# Designing a minibinder for a Streptomyces 2'-5' RNA ligase family protein

The target is a 2'-5' RNA ligase family protein from Streptomyces.

Target sequence: MVDHWDRTNWAPGTHAFYWLLTFSSMRLADHAQQCQDAIRHLAFDEISTESLHLAIGRIGPTDLSRTHIRSLADAVRRQRLPHRFPLSAIPLSASRGAVRYSVAPWTPVLALHAHPARASSTIGLPPMSASGYLRPHLGIAYCNRSLPASEVRAAIEPLRLLPAAPLFVDRVQIVEMRRADGAYHWQTVEEVSLQTA

Starting binder sequence: MDDFDDFEKAIPEIIEQLIELLEEHPKSKIVRKVVIEELEDLLKRTDNSEVKKFLIKALRKVLKILKKKGFKESAKPAEKIIEKYLKRR

A model of the two together, with the target as the first chain:
Amino acid sequence: MVDHWDRTNWAPGTHAFYWLLTFSSMRLADHAQQCQDAIRHLAFDEISTESLHLAIGRIGPTDLSRTHIRSLADAVRRQRLPHRFPLSAIPLSASRGAVRYSVAPWTPVLALHAHPARASSTIGLPPMSASGYLRPHLGIAYCNRSLPASEVRAAIEPLRLLPAAPLFVDRVQIVEMRRADGAYHWQTVEEVSLQTA
Amino acid sequence: MDDFDDFEKAIPEIIEQLIELLEEHPKSKIVRKVVIEELEDLLKRTDNSEVKKFLIKALRKVLKILKKKGFKESAKPAEKIIEKYLKRR
């Protein structure tokens, strides 16, 4: 595995806007904490359980005004959005730079992504990546050095026997995200609710 | 609005991702079930015969993985979908 912070295009102190899913479930937070406790000997940069997120996509230029951000959110609100839906967080996998949950099912998340993508096009922003290339995942820790992938896989293997954690998607948020001190920090600037049942 | 047209061009990539998900988590009953269900949903929604062939090929690969790893009960839904497709040719 490799240092996540060396792979990113983020300069320290810069910011970007993202569409995210966030989760406030105590069940997910407790499940993630259990996983983080079990791998703490790896000394990775842990993601705060209050900051667990699934990235939908980066939004265009970093100098977007609040008026542009509101217009983007309103363009999504005008679409016929999906109803709120469940997901499962499947413990765990090791990517090149992170320990993360796999997420299932994928097609509802890809279908959701299409709405922000269409909204960007509608208001003349640069296009988002195509929905079929989104890799839904939920990180719990960032790798911060070079080490054998086999060491990380051995550490997470027992955790793969844990039951999946339930997730519920009821909204999508625009956040202003910043990199600092081995973490991403963000503030929500807009929130769009999915349809109730 | 037809959300499916947005996915049809990316179906080969989606198939690759679903197979990777199964190979990463073969011991997860949820993953074994969901991978088959997502492939079936795509199969039901496409009218393109070449895309249907790719999806059936993907289901056969999922079936092979599940049987090789000893998950015979999880493989039965994939067998039924493939049989139904072959009857309807």

All structures and binding changes here come from a computational model judging predicted interfaces, and none is measured.

## Helix 1 and the loop after it

Problem: The binder's Phe7, in helix 1, rests on target Leu110. Its loop residue His25 lies against target Ile90 and Leu92 and hydrogen-bonds to Ser102. Is predicted binding lost with F7I+H25N?

Solution: Yes, it declines sharply, and no reliable pose emerges. Losing both rings may leave hydrophobic target surface uncovered, though their effects cannot be separated. The starting design remains the parent, the best design so far.

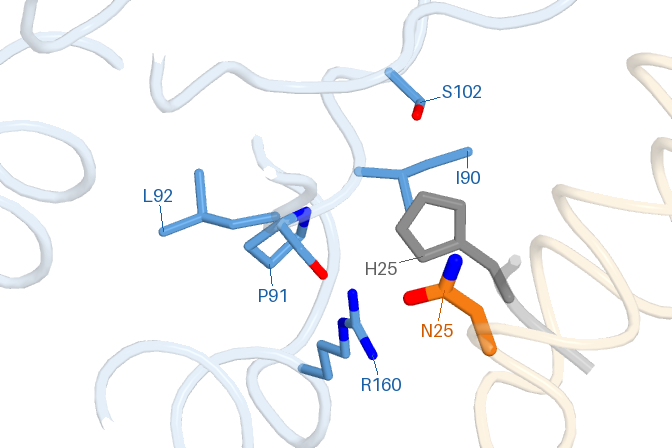
H25N near target Ile90, Leu92 and Ser102, with the old side chain gray, the new one orange and target residues blue. Each close-up shows one of several predicted models, with close polar atoms joined by dashes; only those that persist from model to model count as bonds in the text.

Problem: In helix 1, binder Gln17 touches target Trp106 and hydrogen-bonds to Arg135 and the Gly132 backbone. Predict the direction in which Q17E shifts affinity.

Solution: Downward; affinity likely drops a long way. The binder adopts a different pose, with Glu17 forming a salt bridge to target Arg100. The original site may need an amide, which can donate hydrogen bonds as a carboxylate cannot.

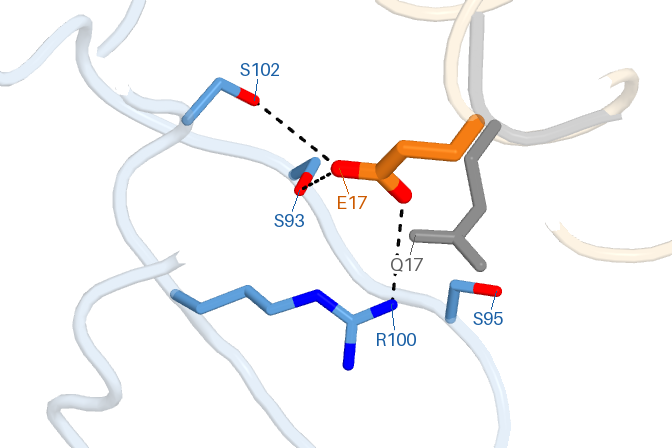
Q17E near target Ser93, Ser95, Arg100 and Ser102, with the old binder laid onto the new pose.

Problem: Binder Leu18 leans on target Trp106 from helix 1, while His25 meets target Ile90, Leu92 and Ser102. Does the L18M+H25L mutant hold on more tightly in the model?

Solution: Seemingly not; its predicted grip loosens greatly, and its placement is uncertain. Both new residues are hydrophobic, so shape or the loss of histidine's polar ring may be responsible.

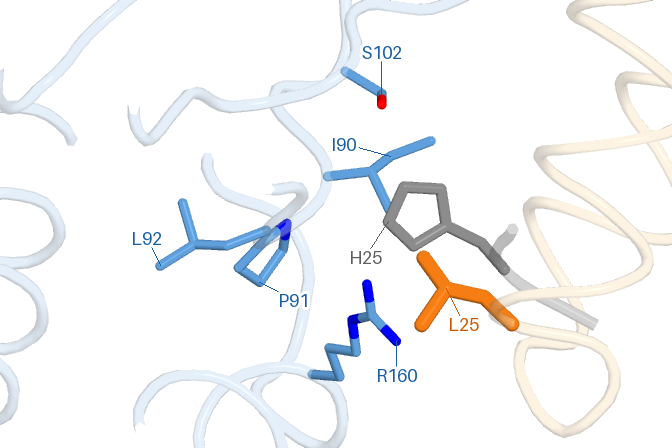
H25L beside target Ile90, Leu92 and Ser102.

## The two ends of helix 1

Problem: Binder Glu24, at the end of helix 1, touches target Ser93 and forms a salt bridge with Arg160. Is predicted binding lower or higher after E24Y?

Solution: Much lower, with no dependable pose. Tyrosine is bulky and neutral, so it probably cannot replace an acid between a serine and an arginine.

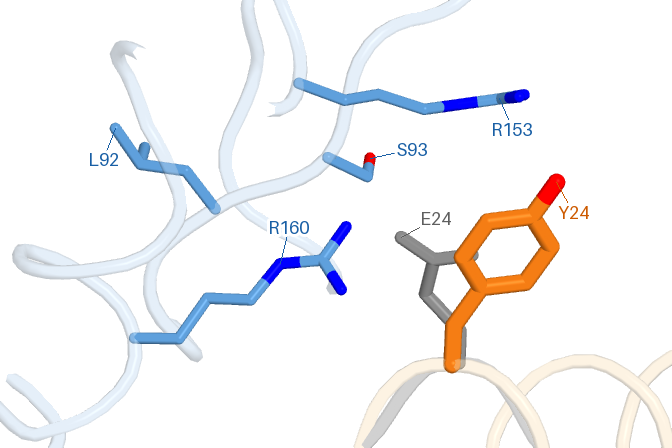
E24Y near target Ser93 and Arg160, with the mutant laid onto the parent's pose.

Problem: On helix 1, binder Ala10 sits against target Gly132, and binder Glu13 against Tyr133. Explain how A10E+E13Y changes modelled binding.

Solution: It erodes modelled binding severely. No convincing complex forms, and the contacts do not reveal whether the new acid, the new ring or both disturb the fit to this target loop.

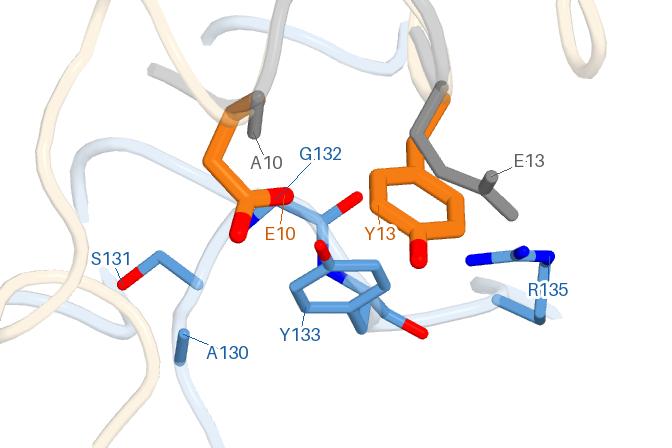
A10E+E13Y near target Gly132 and Tyr133, with the mutant laid onto the parent's pose.

Problem: Binder Phe7 covers target Leu110, and binder Glu24 pairs with target Arg160. Would F7Q+E24R be a stronger or a weaker candidate for binding?

Solution: Far weaker, the prediction suggests. The pose shifts, Gln7 only grazes target Thr107, Leu110 and Ala111, and Arg24 lies near the equally positive Arg160. Poorer packing and charge repulsion may both contribute.

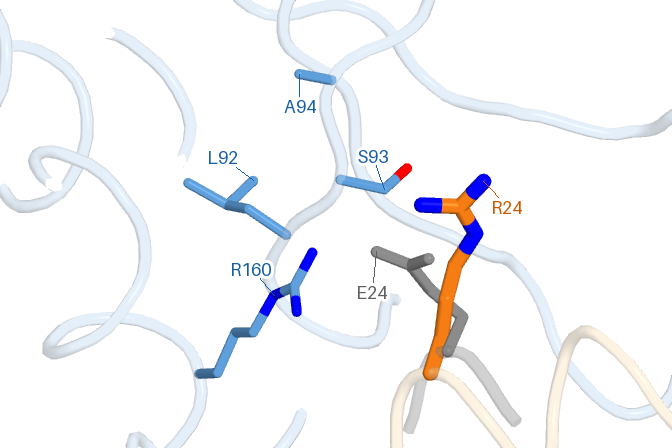
E24R near target Ser93 and Arg160.

Problem: The binder's N-terminal Met1 rests on target Arg118, and His25 contacts target Ile90, Leu92 and Ser102. Is predicted binding lost with M1S+H25N?

Solution: Yes, it falls steeply, and the model cannot place the binder with confidence. Both mutants carrying Asn25 fare poorly, which casts suspicion on it, but shortening Met1 could also matter.

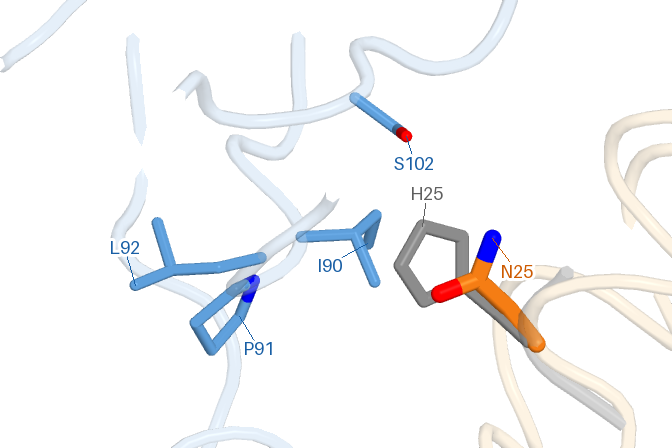
H25N near target Ile90, Leu92 and Ser102, with the mutant laid onto the parent's pose.

## Both helices and the connecting loop

Problem: Binder Ala10 touches target Gly132. From helix 2, binder Glu38 contacts target Pro105 and hydrogen-bonds to the Trp106 and Thr107 backbone and the Thr107 side chain. Predict the direction in which A10T+E38V shifts affinity.

Solution: Downward; affinity likely drops heavily, and the pose is unresolved. Glu38 appears to cap the start of a target helix, which valine's side chain cannot do. Thr10 may share the blame.

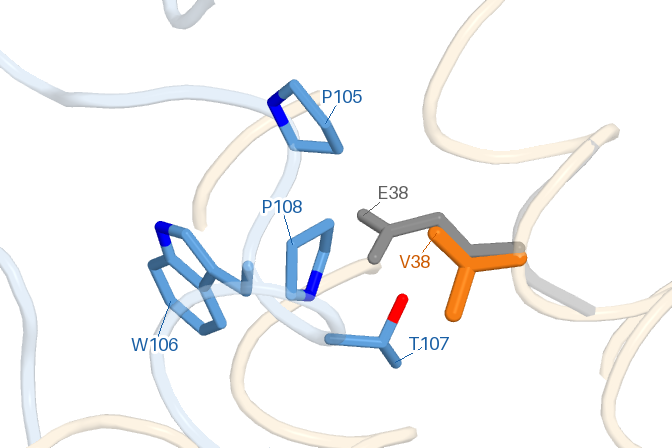
E38V near target Pro105, Trp106 and Thr107, with the mutant laid onto the parent's pose.

Problem: Binder Ile14, in helix 1, lies on target Leu110, and His25 meets target Ile90, Leu92 and Ser102. Does the I14L+H25L mutant hold on more tightly in the model?

Solution: Seemingly not; its predicted grip is far looser, with no settled pose. Leu25 is again a suspect, although even the change in branching at position 14 could spoil a close fit.

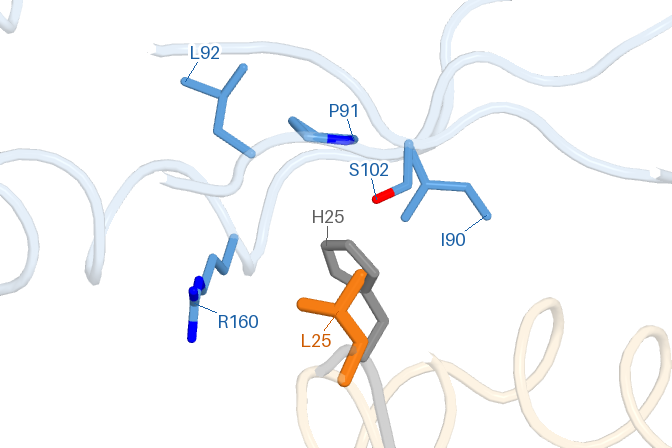
H25L next to target Ile90, Leu92 and Ser102.

Problem: Binder Glu24 reaches target Ser93 and Arg160. Is predicted binding lower or higher after E24S?

Solution: Far lower, and no trustworthy pose remains. Small serine fares poorly just as large tyrosine does, so crowding alone is an unlikely explanation. Glutamate's charge and reach probably matter in this parent.

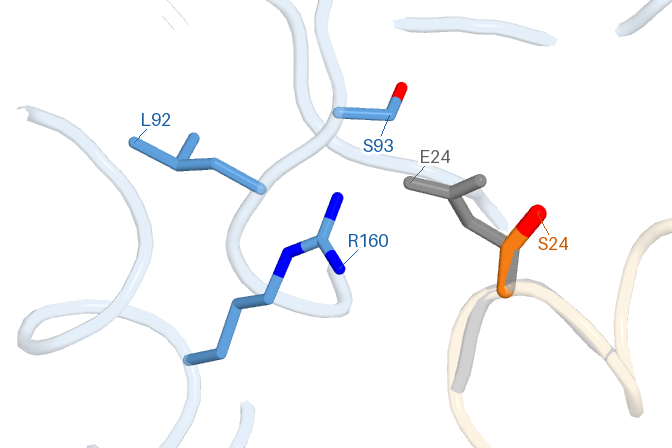
E24S near target Ser93 and Arg160, with the mutant laid onto the parent's pose.

Problem: Binder Glu24 pairs with target Arg160, while binder Ile30, in helix 2, just brushes target Ser88, Ile90 and Ala164. Explain how E24A+I30F changes modelled binding.

Solution: It erodes modelled binding badly, leaving the docking uncertain. Removing the acid could be enough to explain this, so little can be concluded about Phe30.

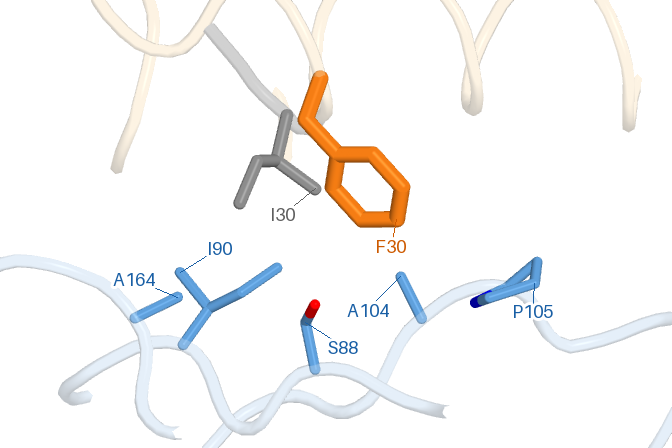
I30F near target Ser88, Ile90 and Ala164.

Problem: Binder Gln17 contacts target Trp106, Gly132 and Arg135, and His25 contacts target Ile90, Leu92 and Ser102. Would Q17N+H25F be a stronger or a weaker candidate for binding?

Solution: Much weaker, by prediction, with no credible pose. Asparagine keeps the amide on a shorter side chain, while phenylalanine keeps a ring but lacks its nitrogens. Neither can be singled out.

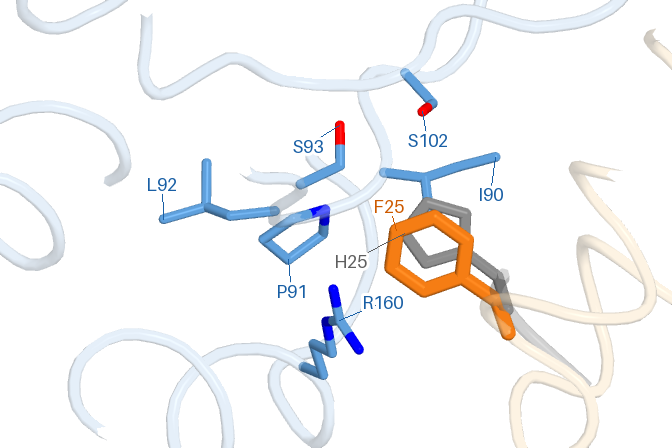
H25F beside target Ile90, Leu92 and Ser102.

## Facing the target's helices, strands and loops

Problem: In helix 1, binder Asp6 has no consistent target contact, and binder Leu21 lies against target Trp106. Is predicted binding lost with D6F+L21H?

Solution: No, it is gained, and this mutant becomes the parent. Phe6 meets target His113, while His21 keeps the Trp106 contact and adds Ser102. Binder Glu24 gains a hydrogen bond to target Ser93, though Gln17 loses its bond to the Gly132 backbone. The new rings plausibly bury more surface, but their separate contributions are unknown.

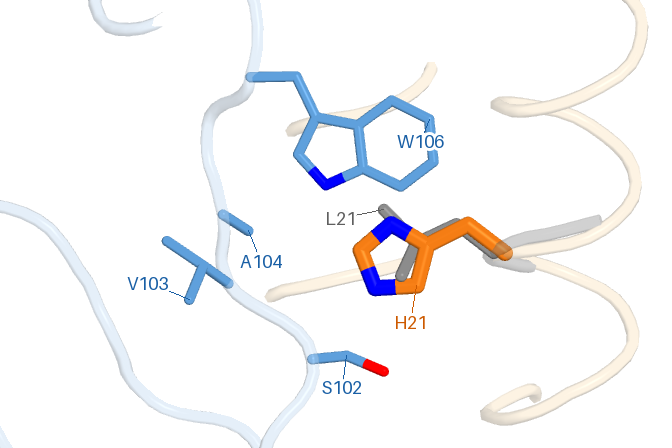
L21H beside target Ser102 and Trp106.

Problem: Binder Phe7 now covers target Leu110 and Ala111, and the binder's loop residue Ser28 only skims target Ile90. Predict the direction in which F7M+S28I shifts affinity.

Solution: Downward; affinity likely drops far below the parent's, and the pose becomes unreliable. Flexible methionine may fill the patch less well than a ring, or branched isoleucine may not suit the loop.

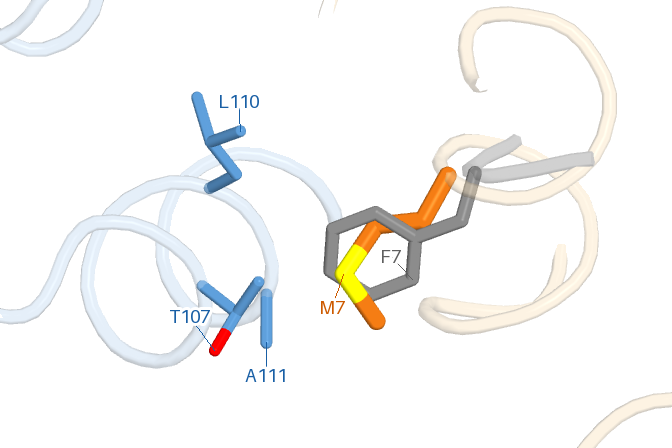
F7M near target Thr107, Leu110 and Ala111.

Problem: Binder Ser28 makes only glancing contact with target Ile90. Does the S28Q mutant hold on more tightly in the model?

Solution: Seemingly yes; its predicted grip tightens, and it becomes the parent. Gln28 lies against target Ile90 and hydrogen-bonds to the Arg160 and Leu162 backbone. Its longer reach and amide tip apparently outweigh the loss of binder His25's bond to Ser102 and binder Ile30's packing on Ile90.

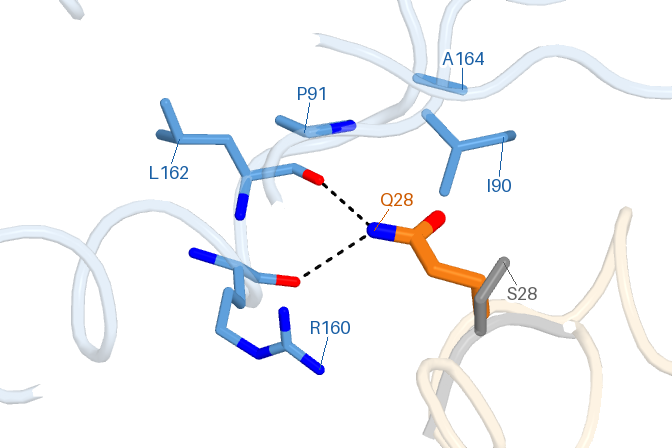
S28Q near target Ile90, Arg160 and Leu162.

Problem: Binder Glu20, in helix 1, forms a salt bridge with target Arg135, and His25 rests on target Ile90 and Leu92. Is predicted binding lower or higher after E20D+H25L?

Solution: Much lower. Asp20 scarcely reaches Arg135, and Leu25 lies against target Arg160 instead. Binder Glu24 loses its backbone hydrogen bond to Arg160, and Glu38 its packing on Thr107. Binder Asp3 and Lys27 gain salt bridges to target Arg118 and Glu157, and Ile30 returns to Ile90, but these apparently cannot offset the shortened acid and altered loop contacts.

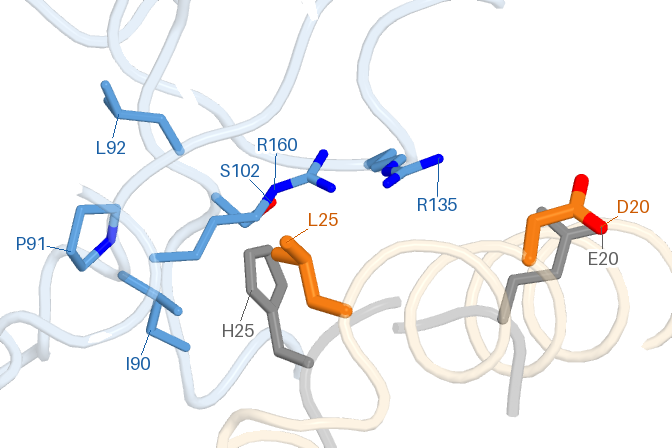
E20D+H25L with target Ile90, Leu92, Arg135 and Arg160.

Problem: In the current parent, binder Ala10 has no stable target contact, and Gln17 only rests on target Trp106. Explain how A10H+Q17N changes modelled binding.

Solution: It boosts modelled binding, and both substitutions are kept. His10 meets target Ala130 and Leu134, and Phe6 also gains Leu134. Asn17 touches target Trp106 and hydrogen-bonds to Arg135 and the Leu134 backbone. Together they seem to engage this target loop more fully. Asn17 fares poorly alongside Phe25 in the starting design, so either Phe25 causes that drop or Asn17 depends on its surroundings.

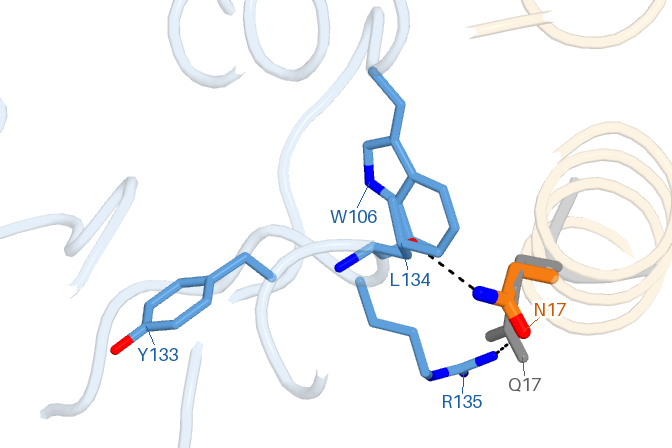
Q17N beside target Trp106, Leu134 and Arg135.

## The whole interface

The best design carries D6F+A10H+Q17N+L21H+S28Q. It is predicted to bind far better than the starting design, with a confidently modelled interface.

Final binder sequence: MDDFDFFEKHIPEIIENLIEHLEEHPKQKIVRKVVIEELEDLLKRTDNSEVKKFLIKALRKVLKILKKKGFKESAKPAEKIIEKYLKRR

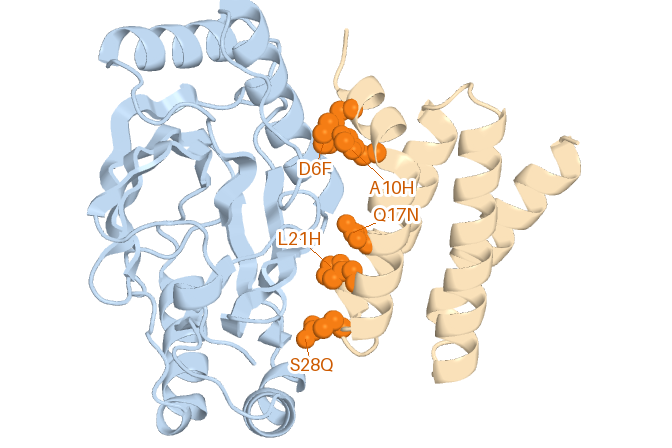
The final complex, with the target pale blue, the binder pale orange and side chains that differ from the start as orange spheres.

The predictions favor rings early in binder helix 1: Phe6 and Phe7 on the target helix around Leu110, and His10 on Ala130 and Leu134. Binder Ile14 and Leu18 add hydrophobic packing on target Leu110 and Trp106, while Val31 and Val34 cover Ile90, Ala104 and Pro105.

Polar sites appear to need the right reach. The predictions favor a neutral amide at binder position 17 and a full-length glutamate at 20, both facing target Arg135. Binder His21 combines packing on Trp106 with hydrogen bonds to Ser102 and the Val103 backbone. Binder Glu24 ends up bonded to target Ser93 and, through its own backbone, to Arg160. His25 covers target Ile90 and Leu92, Gln28 reaches the Arg160 and Leu162 backbone, and Glu38 caps the target helix at Trp106 and Thr107. Of the retained substitutions, only S28Q is tested alone.

The clearest things to avoid, according to the predictions, are glutamate at position 17 and replacing Glu24, since single substitutions expose both. Every mutant that replaces Phe7, Glu20, His25 or Glu38 also fares much worse, but each carries a second substitution, so the case for keeping those residues is less certain.